The target is a peptidase S24/S26A/S26B/S26C domain-containing protein from the Bacteroidota/Chlorobiota group.

Target sequence: MQRIEIISNDVIQDGEIVLPIYTMSVSAGPPLPTSEEIDEEIDLNSFLVQHPNSTFFAKVVGNAMNFEGIKDGDLLVVDSYCKPENNKFILVQINHNLAIRRFRIFEDIEYIETPAGQYLPITDAFFDTLDFVGVITHLIHSY

Starting minibinder: HNPTPEELADKENFERHARFSIREARRAGHRMAVRVLRKLLRKGGYESEIGVLVLHLIYRHDAAERAAAAQ

Modelled complex:
Amino acid sequence: MQRIEIISNDVIQDGEIVLPIYTMSVSAGPPLPTSEEIDEEIDLNSFLVQHPNSTFFAKVVGNAMNFEGIKDGDLLVVDSYCKPENNKFILVQINHNLAIRRFRIFEDIEYIETPAGQYLPITDAFFDTLDFVGVITHLIHSY
Amino acid sequence: HNPTPEELADKENFERHARFSIREARRAGHRMAVRVLRKLLRKGGYESEIGVLVLHLIYRHDAAERAAAAQ
Repeated sequence: MQRIEIISNDVIQDGEIVLPIYTMSVSAGPPLPTSEEIDEEIDLNSFLVQHPNSTFFAKVVGNAMNFEGIKDGDLLVVDSYCKPENNKFILVQINHNLAIRRFRIFEDIEYIETPAGQYLPITDAFFDTLDFVGVITHLIHSY
Repeated sequence: HNPTPEELADKENFERHARFSIREARRAGHRMAVRVLRKLLRKGGYESEIGVLVLHLIYRHDAAERAAAAQ
């Protein structure tokens, strides 16, 4: 069974660490000439957190979503103010348990996709069975 | 003053702040936030740690936006 643990409901913005982003070409076949150049600089706090006051972090426990690329120990960046977009993952509470679901939009109707692949429409009556917690804006996988 | 999650676990405090956040979300055109907050208000969100967290975060975001606009 997969479980989601909330780690922090505050983002500490103390100091700025700006690091370069390098662009490189990688070949899966024969080696290709590469070029490396600095495209931009990044502060990870600003990159990961768009709304510091509505963002929290959570940890994935278990491997139920492994085929979706969400693994045990993954760190989730969750934003409760962000509007869900098609094909993004959201954090919801179902029967007092936190769960990850994929958000879908089809013909202007909003759905969640269950692990079994069912599309359940999100209506006002549906909110009686599920609490929206936030949009998962980033997944950080550590090896 | 931003209410703490502990303060929001109280029915009166929760409902007062939820109604305020609904007005702010409606003014901002944030329809999902309105739907979420209306559900929390109707279904006793103050009794849920997650419901308290969600209101706390949305209210804190709105408070920060108001403070920035007042400068």

All structures and binding outcomes here are predictions from modeled complexes, not measurements.

The first variant is K39M/R60I. In the starting binder, which is the initial reference, K39 forms a salt bridge with target D131, lies against F127 and hydrogen-bonds to its backbone. Binder R60 pairs with target D10 and hydrogen-bonds to the backbone of N9 and N53. The variant is predicted to bind far worse, and has no reliable pose. Neither replacement can form a salt bridge, a plausible cause, though their effects cannot be separated.

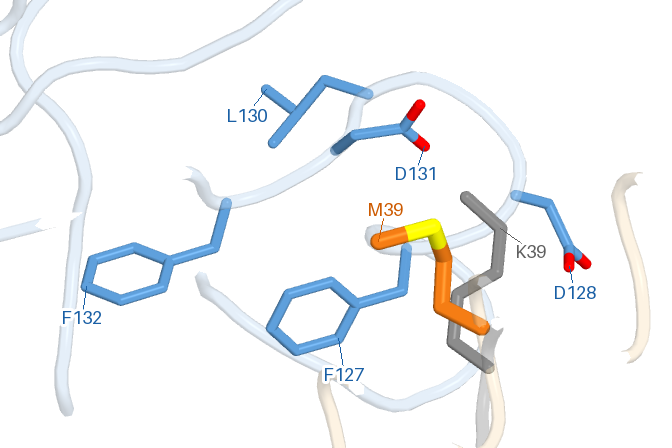
K39M near target F127 and D131, with the old side chain gray, the new one orange and target residues blue. Throughout, dashed lines are the polar contacts of just the one model drawn; the discussion ignores those that don't recur across predictions.

In H30I/R35S, the binder's loop residue H30 gives up a ring that rests on target Y81 and hydrogen-bonds to its backbone. The outgoing R35, in helix 3, pairs with target E110 and D124 and contacts I122 and F127. The model predicts a large loss and cannot place the binder with confidence. Isoleucine lacks a polar group and serine lacks reach and charge, so either could be responsible.

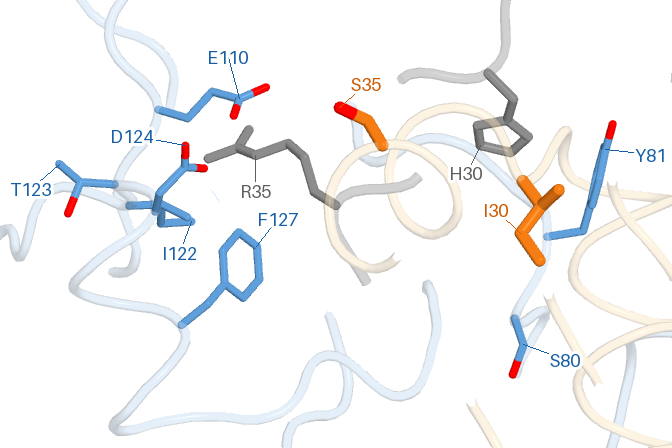
H30I/R35S laid onto the earlier pose, with target Y81, E110, D124 and F127.

L53F changes a leucine in binder helix 4 that sits against target N9 and F56. It is predicted to improve binding. The phenylalanine keeps these neighbors and also reaches target I6, suggesting that a larger ring fills this partly hydrophobic site better. L53F becomes the reference.

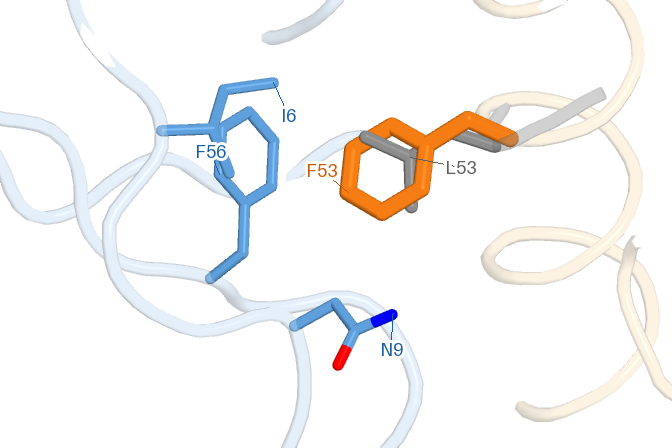
L53F with target I6, N9 and F56.

R60E reverses the charge of the binder arginine that engages target D10, N9 and N53. Binding is predicted to be severely impaired. The glutamate only grazes target N53, with the salt bridge and hydrogen bonds gone, and it is probably repelled by D10.

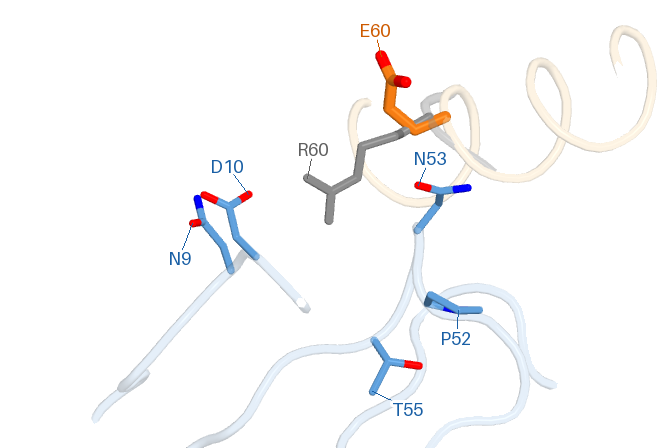
R60E with target N9, D10 and N53.

M32A shortens a methionine in binder helix 3 that nestles against target P84, F127 and F132. By the model, this variant is much less likely to bind. No dependable pose emerges, perhaps because a methyl group leaves this hydrophobic patch unfilled.

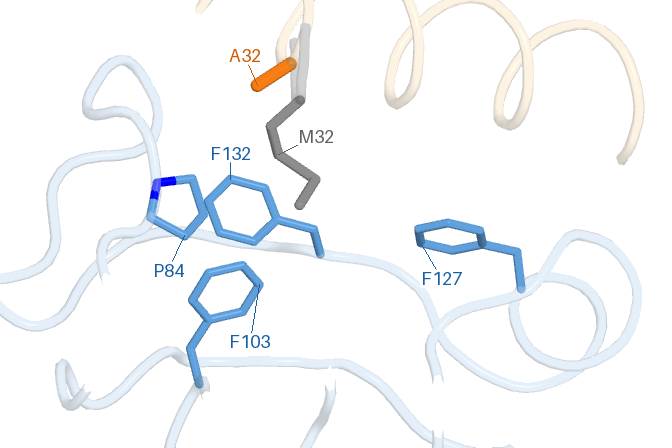
M32A with target P84, F103, F127 and F132.

H30N/L57N alters both the binder histidine beside target Y81 and K83 and a helix 4 leucine that touches target S54, F56 and S80. The pair is predicted to stabilize the complex. Binder N30 preserves the hydrogen bond to the target's Y81 backbone, while N57 lets go of F56 and gains a hydrogen bond to S80. An amide may suit the target's serines better than leucine does, but this variant alone cannot assign the credit. Both substitutions join the reference.

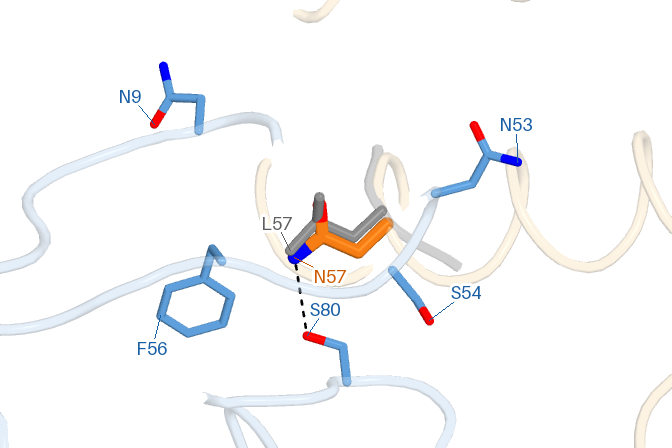
L57N with target S54, F56 and S80.

H56Q replaces a binder histidine in helix 4 that has no persistent contact with the target. The result is a large predicted loss. The glutamine makes no lasting contact either. Elsewhere, binder F53 leaves target V133 and binder R31 moves toward target D108 and E110, but the contacts do not explain a loss this size.

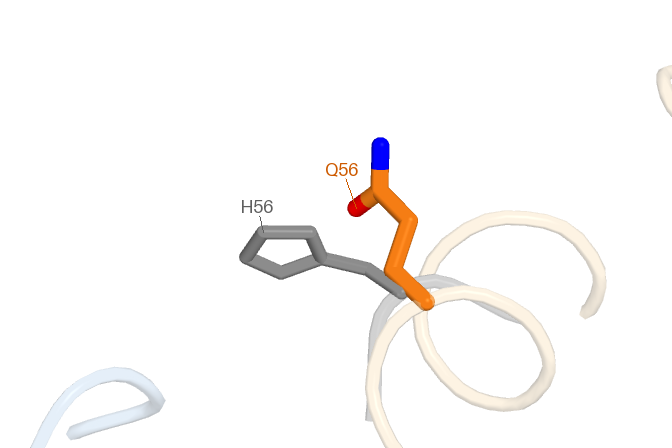
H56Q, with no target residue close enough to draw.

N57L restores the binder's original leucine in place of the asparagine that hydrogen-bonds to target S80, leaving N30 as it is. This reversal is predicted to bind worse. Leucine regains its contact with target F56 but cannot make the hydrogen bond. Asparagine therefore earns its place in this background, probably by giving the serine a polar partner, and it stays in the reference.

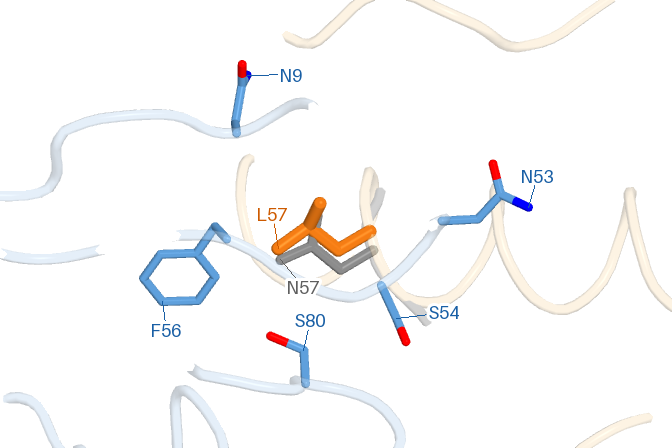
N57L with target S54, F56 and S80.

N30V/R31Y changes adjacent binder residues: N30 hydrogen-bonds to the backbone of target Y81, and R31 forms a salt bridge with target E110. The model makes binding far less likely and finds no trustworthy pose. Valine cannot offer a side-chain hydrogen bond and tyrosine has no positive charge, and either change may account for it.

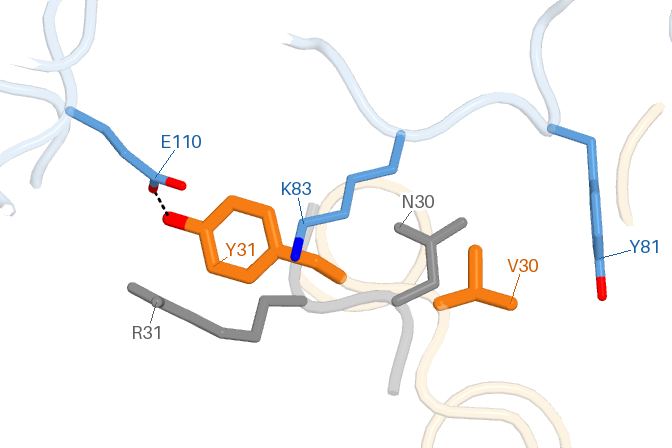
N30V/R31Y with target Y81, K83 and E110.

R35F/R42I swaps two arginines in binder helix 3 for hydrophobic residues. R35 pairs with target E110 and leans on I122 and F127, while R42 pairs with target D128. Together the substitutions are predicted to impair binding. Binder F35 still lies against target I122 and F127, but I42 finds no steady partner. Nonpolar contact apparently does not make up for the lost salt bridges.

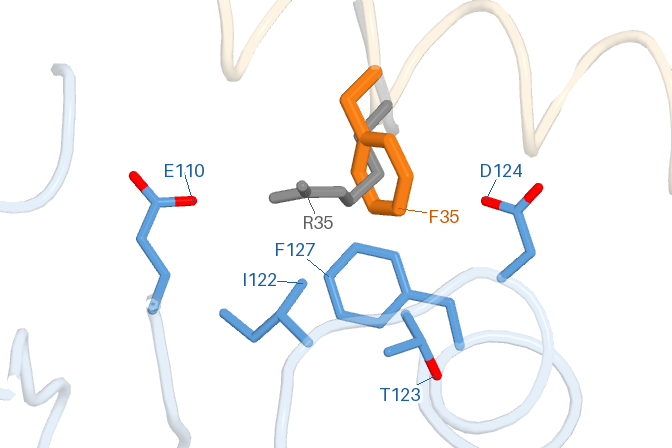
R35F with target E110, I122, D124 and F127.

A28N/N30W enlarges binder A28, a helix 2 residue that just brushes target Y81, and N30, which hydrogen-bonds to that tyrosine's backbone. The complex is predicted to be strongly destabilized. Binder N28 gains a hydrogen bond to target Y81, and W30 spreads over target Y81, C82 and K83 without the backbone bond. Binder I50 also loses target D131 and V133, so the added bulk may unseat the binder. More contact in one spot need not help the whole interface.

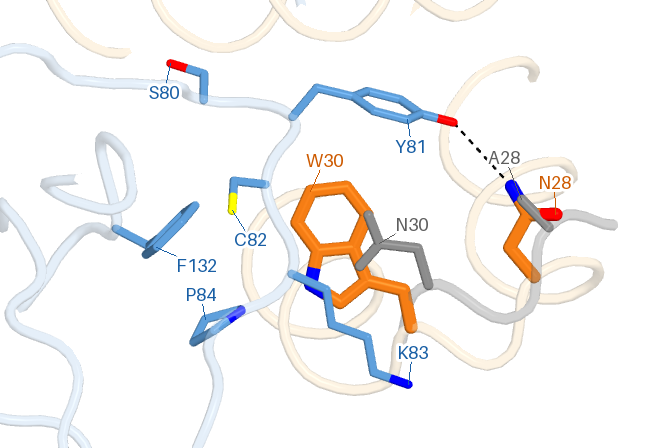
A28N/N30W with target Y81, C82 and K83.

V36N puts a polar group where binder helix 3 meets target F127 and F132. Predicted binding is essentially unchanged. The asparagine touches both residues and adds a hydrogen bond to the target's F132 backbone, which may just repay the cost of burying an amide. The reference keeps valine.

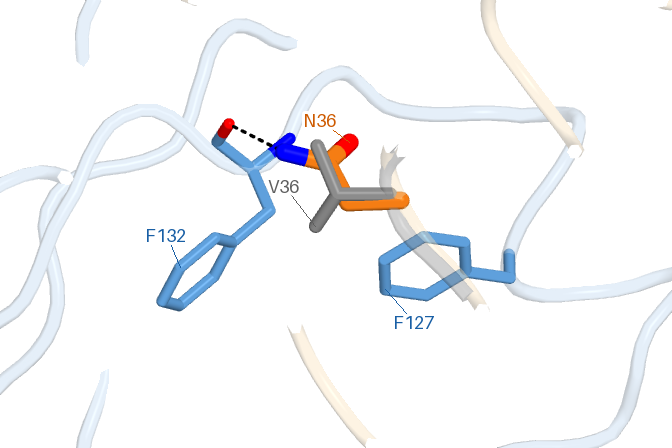
V36N with target F127 and F132.

I50M/H61D changes two well-separated positions in binder helix 4. I50 rests on target Q93, D131 and V133, and H61 on target H51 and Y81. The outcome is a predicted loss. Neither new residue holds a steady contact, and the binder shifts, giving up the bond from its N30 to the target's Y81 backbone. The original side chains may help seat the helix, though their shares are unknown.

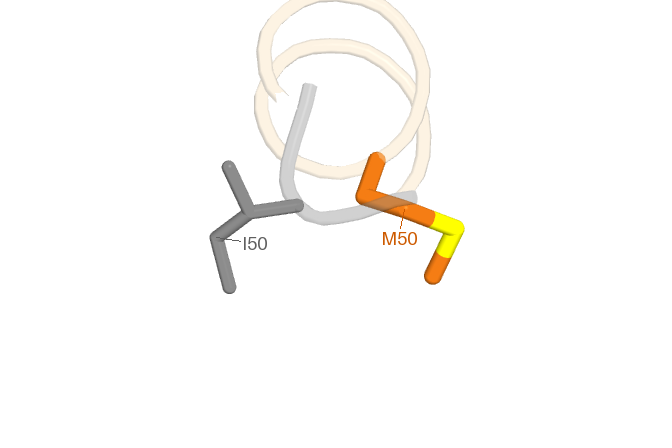
I50M, with the old binder laid onto the new pose and no target residue close enough to draw.

M32W returns to the binder methionine, which now touches target P84, F103, F127 and F132. The model predicts a gain in binding. Tryptophan retains all these contacts and extends to target K83, while binder R35 recovers its salt bridge to target D124 and its hydrogen bond to the I122 backbone. Taken with the alanine result, this suggests that the aromatic patch rewards a large hydrophobic side chain. M32W is carried forward into the reference.

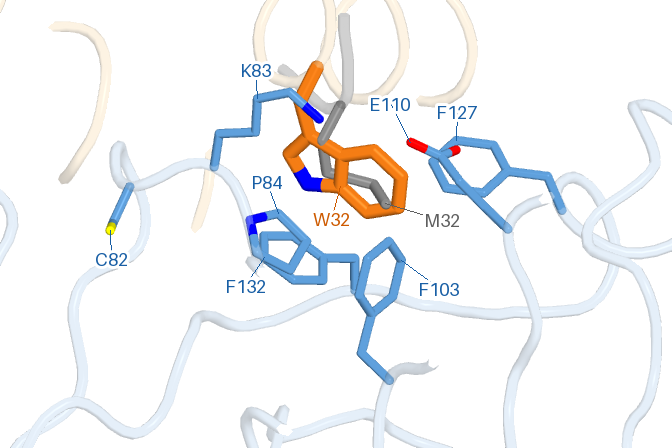
M32W with target K83, P84, F103, F127 and F132.

K39Y/I58R replaces binder K39, which pairs with target D131 and hydrogen-bonds to the L130 backbone, and binder I58, which lies on target S80 and Y81. This variant is predicted to bind much worse. Binder Y39 hydrogen-bonds to target F127 and D128, and R58 to the backbone of target S80 and Y81. However, the lysine's salt bridge is gone and binder N30 loses target Y81. The new bonds may displace more useful ones, including through competition between binder R58 and N30.

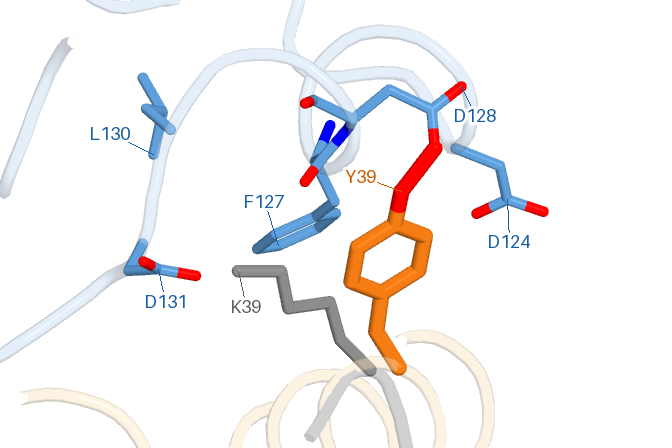
K39Y with target F127, D128, L130 and D131.

D62L changes an aspartate in binder helix 4 that scarcely reaches target Y81. The model sees no real difference in binding. Leucine does settle against the tyrosine, but this contact, probably at the rim of the interface, seems to add little. The reference retains aspartate.

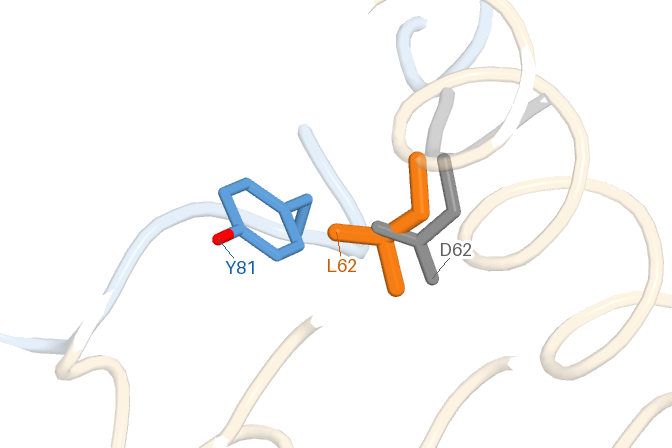
D62L with target Y81.

H61P substitutes the binder histidine that sits against target H51 and Y81. It is predicted to destabilize the complex. Proline keeps neither contact, and neighboring binder R60 loses target D10 and N53. Proline tends to distort helices, so the loss may reflect both the missing ring and a disturbed helix 4.

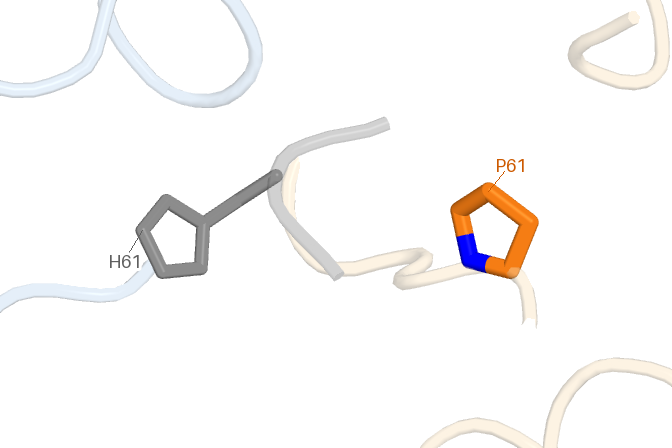
H61P, with the old binder laid onto the new pose and no target residue close enough to draw.

The best design overall carries H30N/M32W/L53F/L57N. It is predicted to bind far better than the starting binder, with a confidently modeled interface.

Final minibinder: HNPTPEELADKENFERHARFSIREARRAGNRWAVRVLRKLLRKGGYESEIGVFVLHNIYRHDAAERAAAAQ

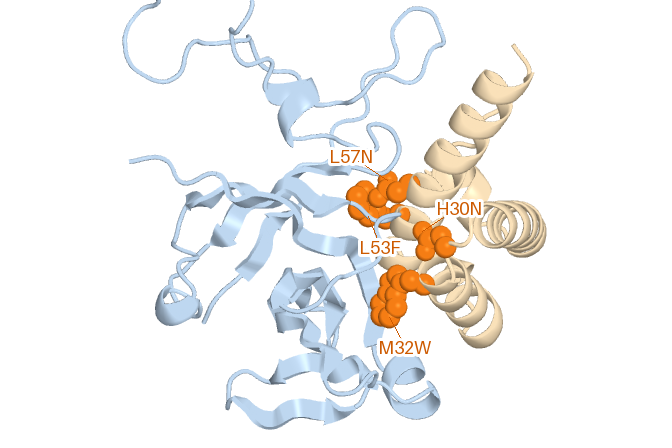
The final complex, with the target pale blue, the binder pale orange and side chains that differ from the start as orange spheres.

Against this target, the predictions favor large aromatic side chains at two binder positions: tryptophan at 32, on target P84, F103, F127 and F132, and phenylalanine at 53, on target I6, F56 and V133. They prefer asparagine to leucine at binder position 57, beside target S80. Position 30 appears to suit a modest polar residue that can bond to the target's Y81 backbone, although it was never changed alone.

The predictions also favor positive charges facing the target's acidic residues. The clearest case is binder R60 opposite target D10. Binder R35 (target E110 and D124), K39 (target D131) and R42 (target D128) fit the same pattern, on the evidence of paired substitutions only. Binder H61 is worth keeping against target H51 and Y81, as is H56 for reasons that remain unclear, while V36N and D62L are tolerated without predicted benefit. The changes to avoid are alanine at binder position 32, an acid at 60, proline at 61, and trading salt bridges for uncharged contacts.